# Substitutions in a minibinder against a cyanobacterial protein

The target is an endonuclease/exonuclease/phosphatase domain-containing protein from Cyanobacteriota.

Target sequence: MGIKIITFNIRYDKPDPGNYRWEVRKNAVASLIYEYAPDIIGTQEVKVNQLLDLQKLLPNYYSLGGDRRGTGDDEHCAIFYKKDRLNCLDHGDFWLSETPNVPASITSSWGNHLPRIASWARFNIVEDNRQIVIINTHLDYDSKKAR

Starting binder sequence: MELIAERGEDPEIDLRKVTSMLVAKEGKEVLVVLTLKNGKKIVYDFEEPSSVEDAMELVKAFLKNSRPILKLIN

Co-folded model of the target and the binder:
Amino acid sequence: MGIKIITFNIRYDKPDPGNYRWEVRKNAVASLIYEYAPDIIGTQEVKVNQLLDLQKLLPNYYSLGGDRRGTGDDEHCAIFYKKDRLNCLDHGDFWLSETPNVPASITSSWGNHLPRIASWARFNIVEDNRQIVIINTHLDYDSKKAR
Amino acid sequence: MELIAERGEDPEIDLRKVTSMLVAKEGKEVLVVLTLKNGKKIVYDFEEPSSVEDAMELVKAFLKNSRPILKLIN
């Protein structure tokens, strides 16, 4: 039996019209995840309220990863994983910069105006004791137009 | 390991079209999944020993804004 992995940009909670608002669509997002039944999910654009909502809606999953500014109020590249199928052996965050261990660091010569976090984890697969490493990040090359 | 993506064959990728990257490593196998701006997902498959280095080159190429084209090495 293999490990099913998906990547999913949930689109951050912004003032959207109608059914595109997070408060309206969060149950549909959770239903899609249940339909796929993934073992590991790499998510992007997850604000803290969305992270908390997903944790409640997906009780069979743990999540890990900090937000891109290190303050708790910005976007996460959170990794969700099934509680009964994986044990997390190690995890961390790094920033896409020349100083990756400095939270929220930016290298201005790379042209980005926002920090970019990468969240990672090393898992033991309970069923067969194989190990898998996941690195999850959000790349937005032309982010100055994305508001 | 099961991924829902098309297999990528192009040796060069315009990183301006890529919105996210997920790297999955299990033993000798390294998969790099790119999500494009149109929502399409493309996977590249690597084998050790060069596989992890090639995956990191994708990340490094994005970090170098002046060179948005990644060349996947042989």

All structures and effects on binding described here are computational predictions, not measurements.

## The binder's N-terminal loop and third helix

Design 1. With the starting binder as the template, is R7P predicted to favour binding or disfavour it?

Result: Disfavour it, so the template stays. Neither arginine nor proline keeps contact with the target from this loop position, yet the binder shifts and its V59 meets target I135. Proline restricts the backbone, which may redirect the loop.

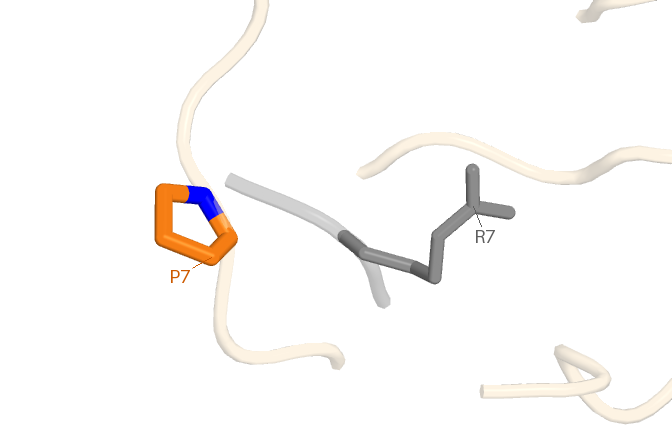
R7P, with the old side chain gray and the new one orange; target residues, blue in close-ups, are too distant to be drawn here. In every panel, a dashed line is a polar contact in that particular model; the description keeps to bonds found in a majority of the models.

Design 2. Is there any predicted binding penalty from L58Q?

Result: None; it is a bonus, and this design becomes the template. Neither side chain steadily engages the target from this spot in the third helix. Elsewhere, binder K60 reaches target W110 and binder L22 leaves target T7. These contacts do not clearly explain the gain.

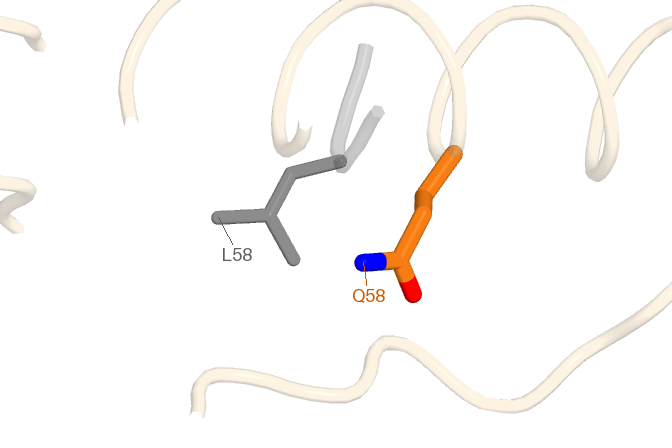
L58Q, with no target residue near enough to draw.

Design 3. Does I4L make this a weaker binder in the prediction?

Result: No, binding is about unchanged, and I4 stays. Both side chains rest against target Y36, which seems to accept either hydrophobic shape.

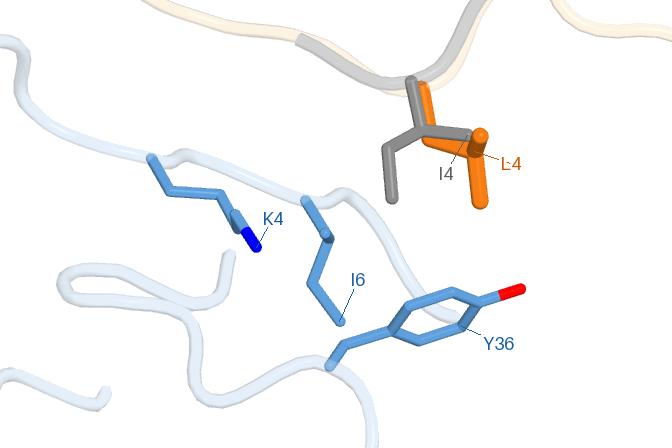
I4L beside target K4, I6 and Y36.

Design 4. How does computed binding shift, if at all, with N65Q?

Result: It hardly shifts, and the template is kept. Asparagine has no lasting contact, whereas the longer glutamine lies against target W110 and hydrogen-bonds to its backbone and to target Y141. Binder K60 loses W110, however, so the changes may cancel.

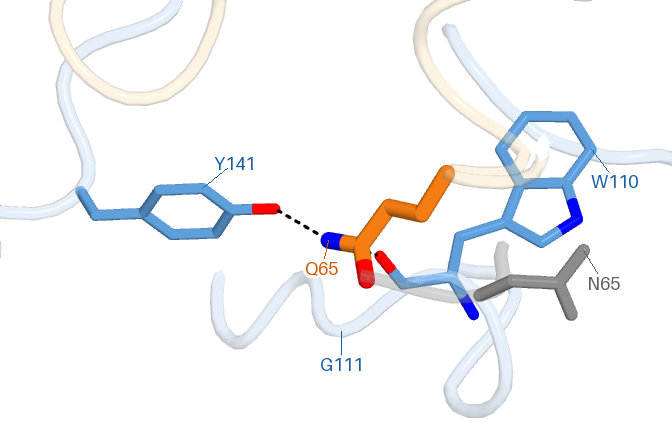
N65Q with target W110, G111 and Y141.

## The binder's first strand and loops

Design 5. Are E2Q, S20Y and K37N together expected to make the binder stickier?

Result: No, less sticky, and none is kept. Binder position 2 retains its backbone hydrogen bonds to target I3 and I5 and adds contact with K4. In the first strand, S20 touches target Q44, while tyrosine also reaches N9, E45 and H138, hydrogen-bonding to N9 and E45. K37N removes a loop's salt bridge to target D142. That loss or the tyrosine's bulk could outweigh the new contacts.

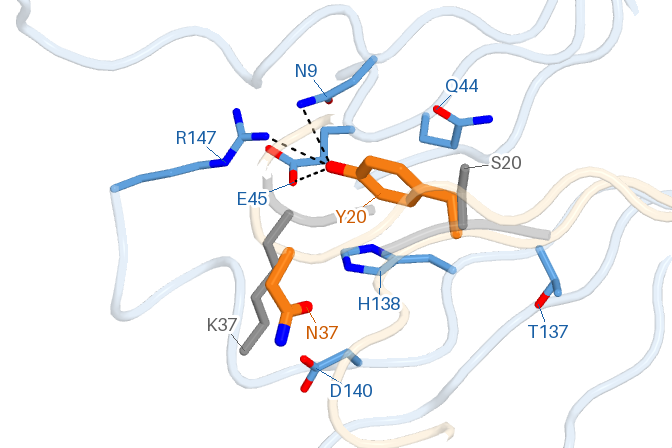
S20Y and K37N with target residues including N9, Q44, E45 and H138.

Design 6. Relative to the template, would M56P be expected to raise or lower binding?

Result: Raise it, most likely by a wide margin, making this the template. Methionine touches target F94, while proline has no stable partner. The binder repositions: its M21 meets target L139, and its F62 trades target Y141 for L96 and T137. Binder K60 and L63 leave target W110 and L96, respectively. Proline may stiffen the loop just before the third helix and so seat other residues better.

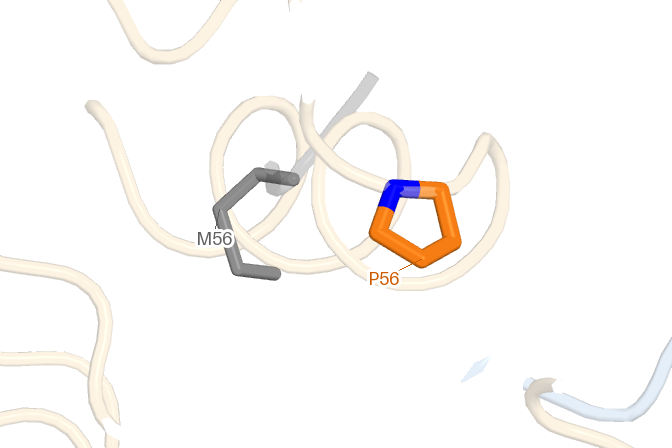
M56P, with the old binder laid onto the new pose and no target residue close enough to draw.

## Around target F94, L96 and W110

Design 7. Does combining I13R, I42R and N65Q favour or disfavour modelled binding?

Result: It strongly favours it, and all three join the template. Binder positions 13 (first helix) and 42 (third strand) lack steady contacts before and after. Binder N65 only grazes target F94, whereas glutamine settles against F94 and P100. Binder S20, V23 and E26 also gain target H138, I135 and I132, respectively. N65Q alone is neutral in the earlier pose, and here its share cannot be separated from the arginines'.

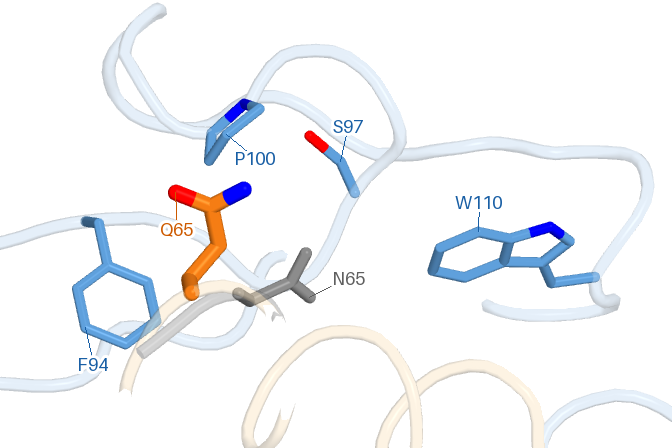
N65Q with target F94, S97, P100 and W110.

Design 8. Does F62Q carry any predicted binding penalty?

Result: Yes, a large one, so F62 stays. From the third helix, its ring nestles among target F94, L96, A118, I135 and T137. Glutamine merely brushes target L139, and several contacts along the binder's first strand disappear. This mostly hydrophobic patch probably needs a large nonpolar partner, which an amide cannot supply.

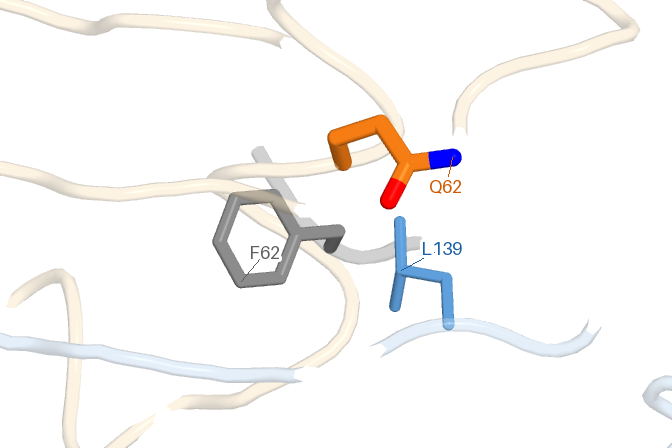
F62Q near target L139, with the old binder laid onto the new pose.

Design 9. Do E2D, V18P and Q58Y together make a weaker binder in the prediction?

Result: Yes, weaker, and the template stands. Binder position 18, in a loop, touches target L139 either way. E2D loses the backbone hydrogen bonds to target I3 and I5, and binder M1 and L3 lose their contacts too.

In the current template, binder Q58 lies against target L96, W110, N112 and D140, hydrogen-bonding to N112 and the D140 backbone. Tyrosine reaches only target L139. Either the loosened N-terminus or the lost glutamine network could account for the decline.

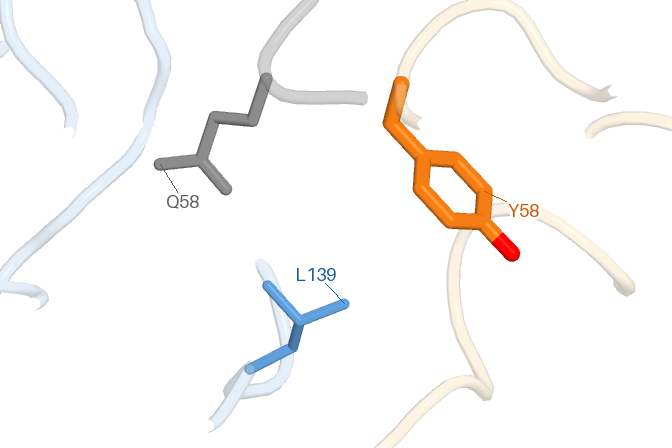
Q58Y near target L139, with the old binder laid onto the new pose.

## Around target I5, Y141 and V133

Design 10. Which way, if any, does computed binding move with E2N, R16E and K37D?

Result: Downward, so all are dropped. E2N preserves the backbone hydrogen bonds but gives up target K4, and K37D gives up target Y141. Position 16, in the binder's first helix, has no regular partner either way. Binder K41 also loses its hydrogen bond to the backbone of target T7. The lost contacts or the more negative charge may be responsible.

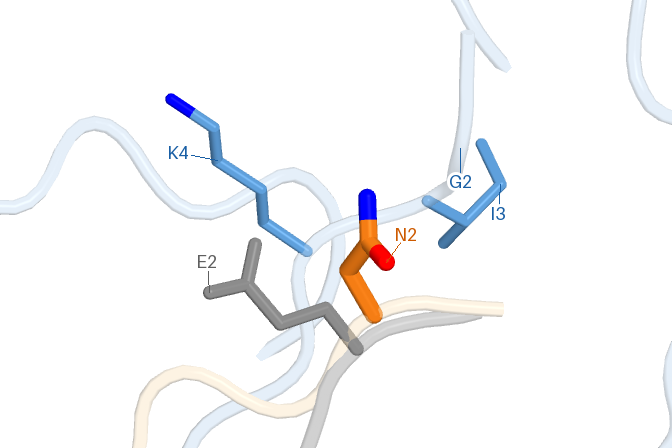
E2N beside target G2, I3 and K4.

Design 11. Are L3F, K37F and E57Y predicted to make the binder stickier?

Result: No, far less sticky, and the template is unchanged. Binder position 3 still meets target I5, but F37 only skims target Y141, and Y57 loses the glutamate's contact with target W110. Binder I4 and E6 gain backbone hydrogen bonds to the target strand carrying I5 and T7, while binder K41 leaves T7. The extra pairing does not rescue the design, and no single substitution can be blamed.

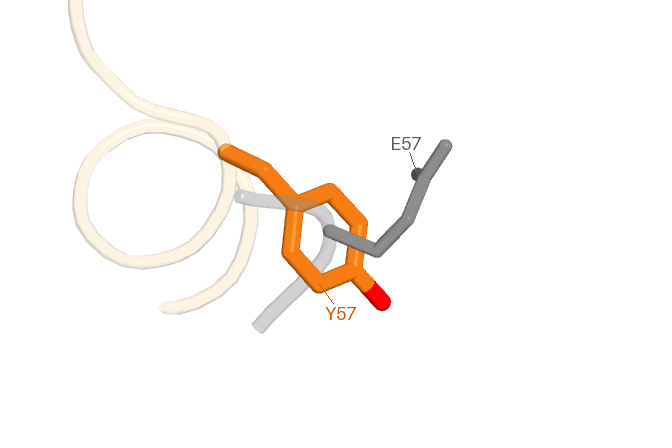
E57Y, with the old binder laid onto the new pose and no target residue within drawing range.

Design 12. Compared with the template, would L3I, K25R and E57Q be expected to raise or lower binding?

Result: Lower it, most likely by a lot, so none carries forward. Each position keeps its partner: binder 3 touches target I5, binder 25 pairs with the backbone of target V133, and binder 57 touches target W110. Binder I4 gains backbone pairing with target I5, and binder I73 leaves target R122. Such modest changes do not explain so large a drop.

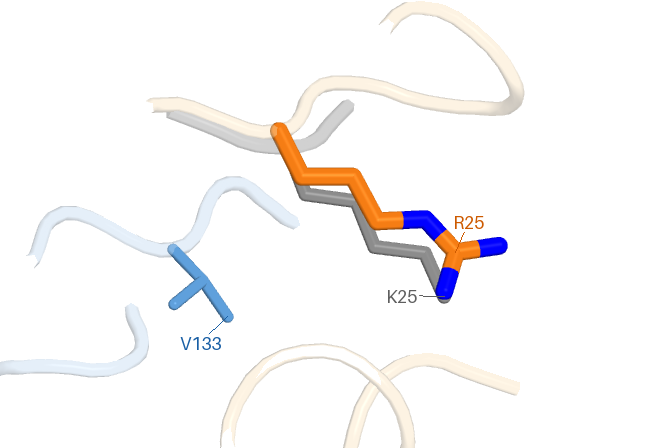
K25R beside target V133.

## Around target W120 and H138

Design 13. Is L72R predicted to favour binding or disfavour it?

Result: Disfavour it heavily, and L72 stays. This leucine, late in the third helix, leans on target W120. Arginine keeps that contact and adds a salt bridge to target D90, but binder E26 and E57 lose target I132 and W110, and binder K41 loses its hydrogen bond to target T7. The salt bridge may not repay the cost of putting a long, charged side chain at a hydrophobic site.

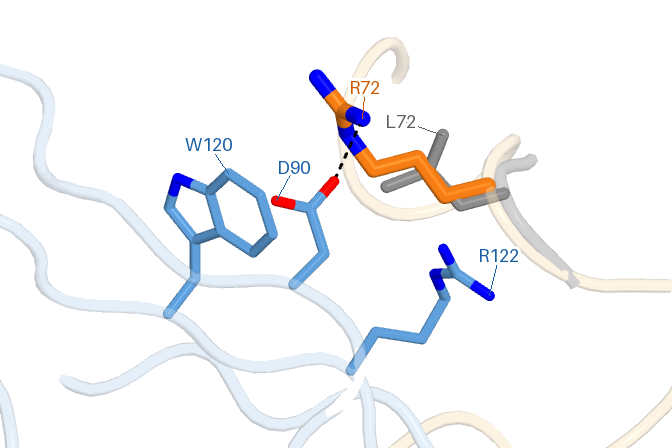
L72R with target D90, W120 and R122.

Design 14. Is any binding penalty expected from S20N?

Result: Yes, a steep one, so the template keeps S20. Serine fits against target Q44 and H138, whereas asparagine retains only Q44, and binder V23 slips from target I135. A larger side chain may disturb the pairing of the binder's first strand with the target. The decline in design 5, which includes S20Y, is consistent with this but does not isolate it.

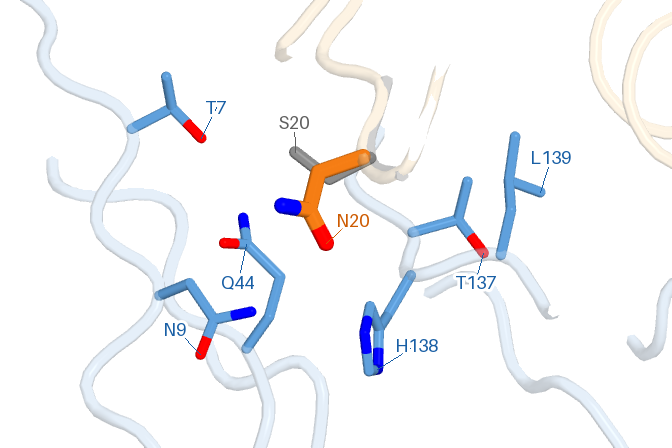
S20N with target residues including Q44, T137 and H138.

## Around target P100 and I5

Design 15. Does Q65W weaken the binder's modelled hold on the target?

Result: No, it is about the same, and Q65 remains. Both side chains lie against target F94 and P100, and tryptophan adds a hydrogen bond to the backbone of target S97. The site seems to have room for a large ring without rewarding it.

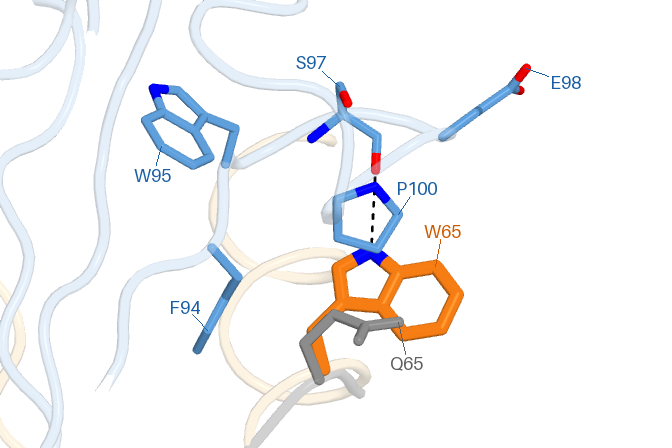
Q65W with target residues including F94, S97 and P100.

Design 16. How does predicted binding shift, if at all, with L3V?

Result: Sharply downward, so L3 stays. Both residues touch target I5, but with valine, binder E26, E57 and Q58 lose target I132, W110 and L96, respectively. Leucine's particular shape may help set the whole binder's position. The designs containing L3F and L3I also fall far, although only valine is tested alone.

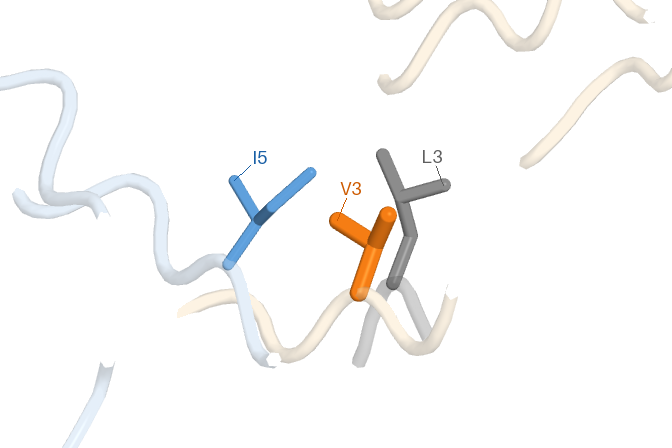
L3V beside target I5.

## The whole interface

Design 7 is the best overall. It carries I13R, I42R, M56P, L58Q and N65Q, has a confidently modelled interface, and is predicted to bind far better than the starting binder.

Final binder sequence: MELIAERGEDPERDLRKVTSMLVAKEGKEVLVVLTLKNGKKRVYDFEEPSSVEDAPEQVKAFLKQSRPILKLIN

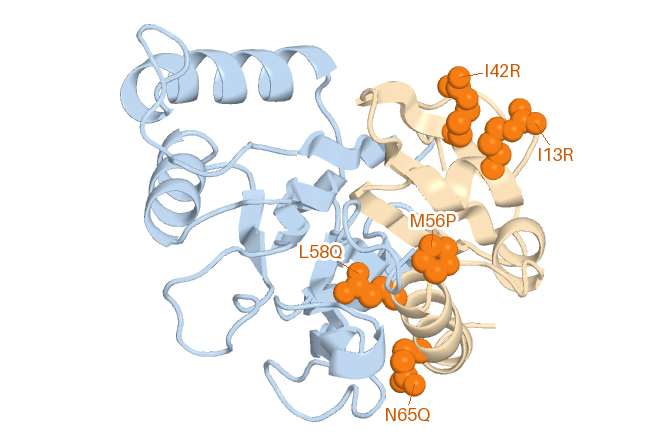
The final complex, with the target pale blue, the binder pale orange and side chains that differ from the start as orange spheres.

The predictions favour a binder that pairs backbones with the target: binder T19, M21, V23 and K25 with target L139, T137, I135 and V133, and binder E2 with target I3 and I5. Alongside this pairing, they prefer a small serine at binder position 20 and leucine at 3.

On the binder's third helix, they favour aromatic F62 in the hydrophobic patch around target F94 and L96, nonpolar L72 against target W120, and probably a hydrogen-bonding glutamine at 58 for target N112 and D140. Proline at 56 brings a large predicted gain without a contact of its own, while R13, R42 and Q65 are supported only as a group. Binder positions 4 and 65 tolerate the alternatives tried.

The predictions argue against proline at binder position 7, valine at 3, a larger residue at 20, and polar or charged replacements at 62 and 72. An added hydrogen bond or salt bridge is not enough to improve predicted binding, particularly when contacts elsewhere are lost.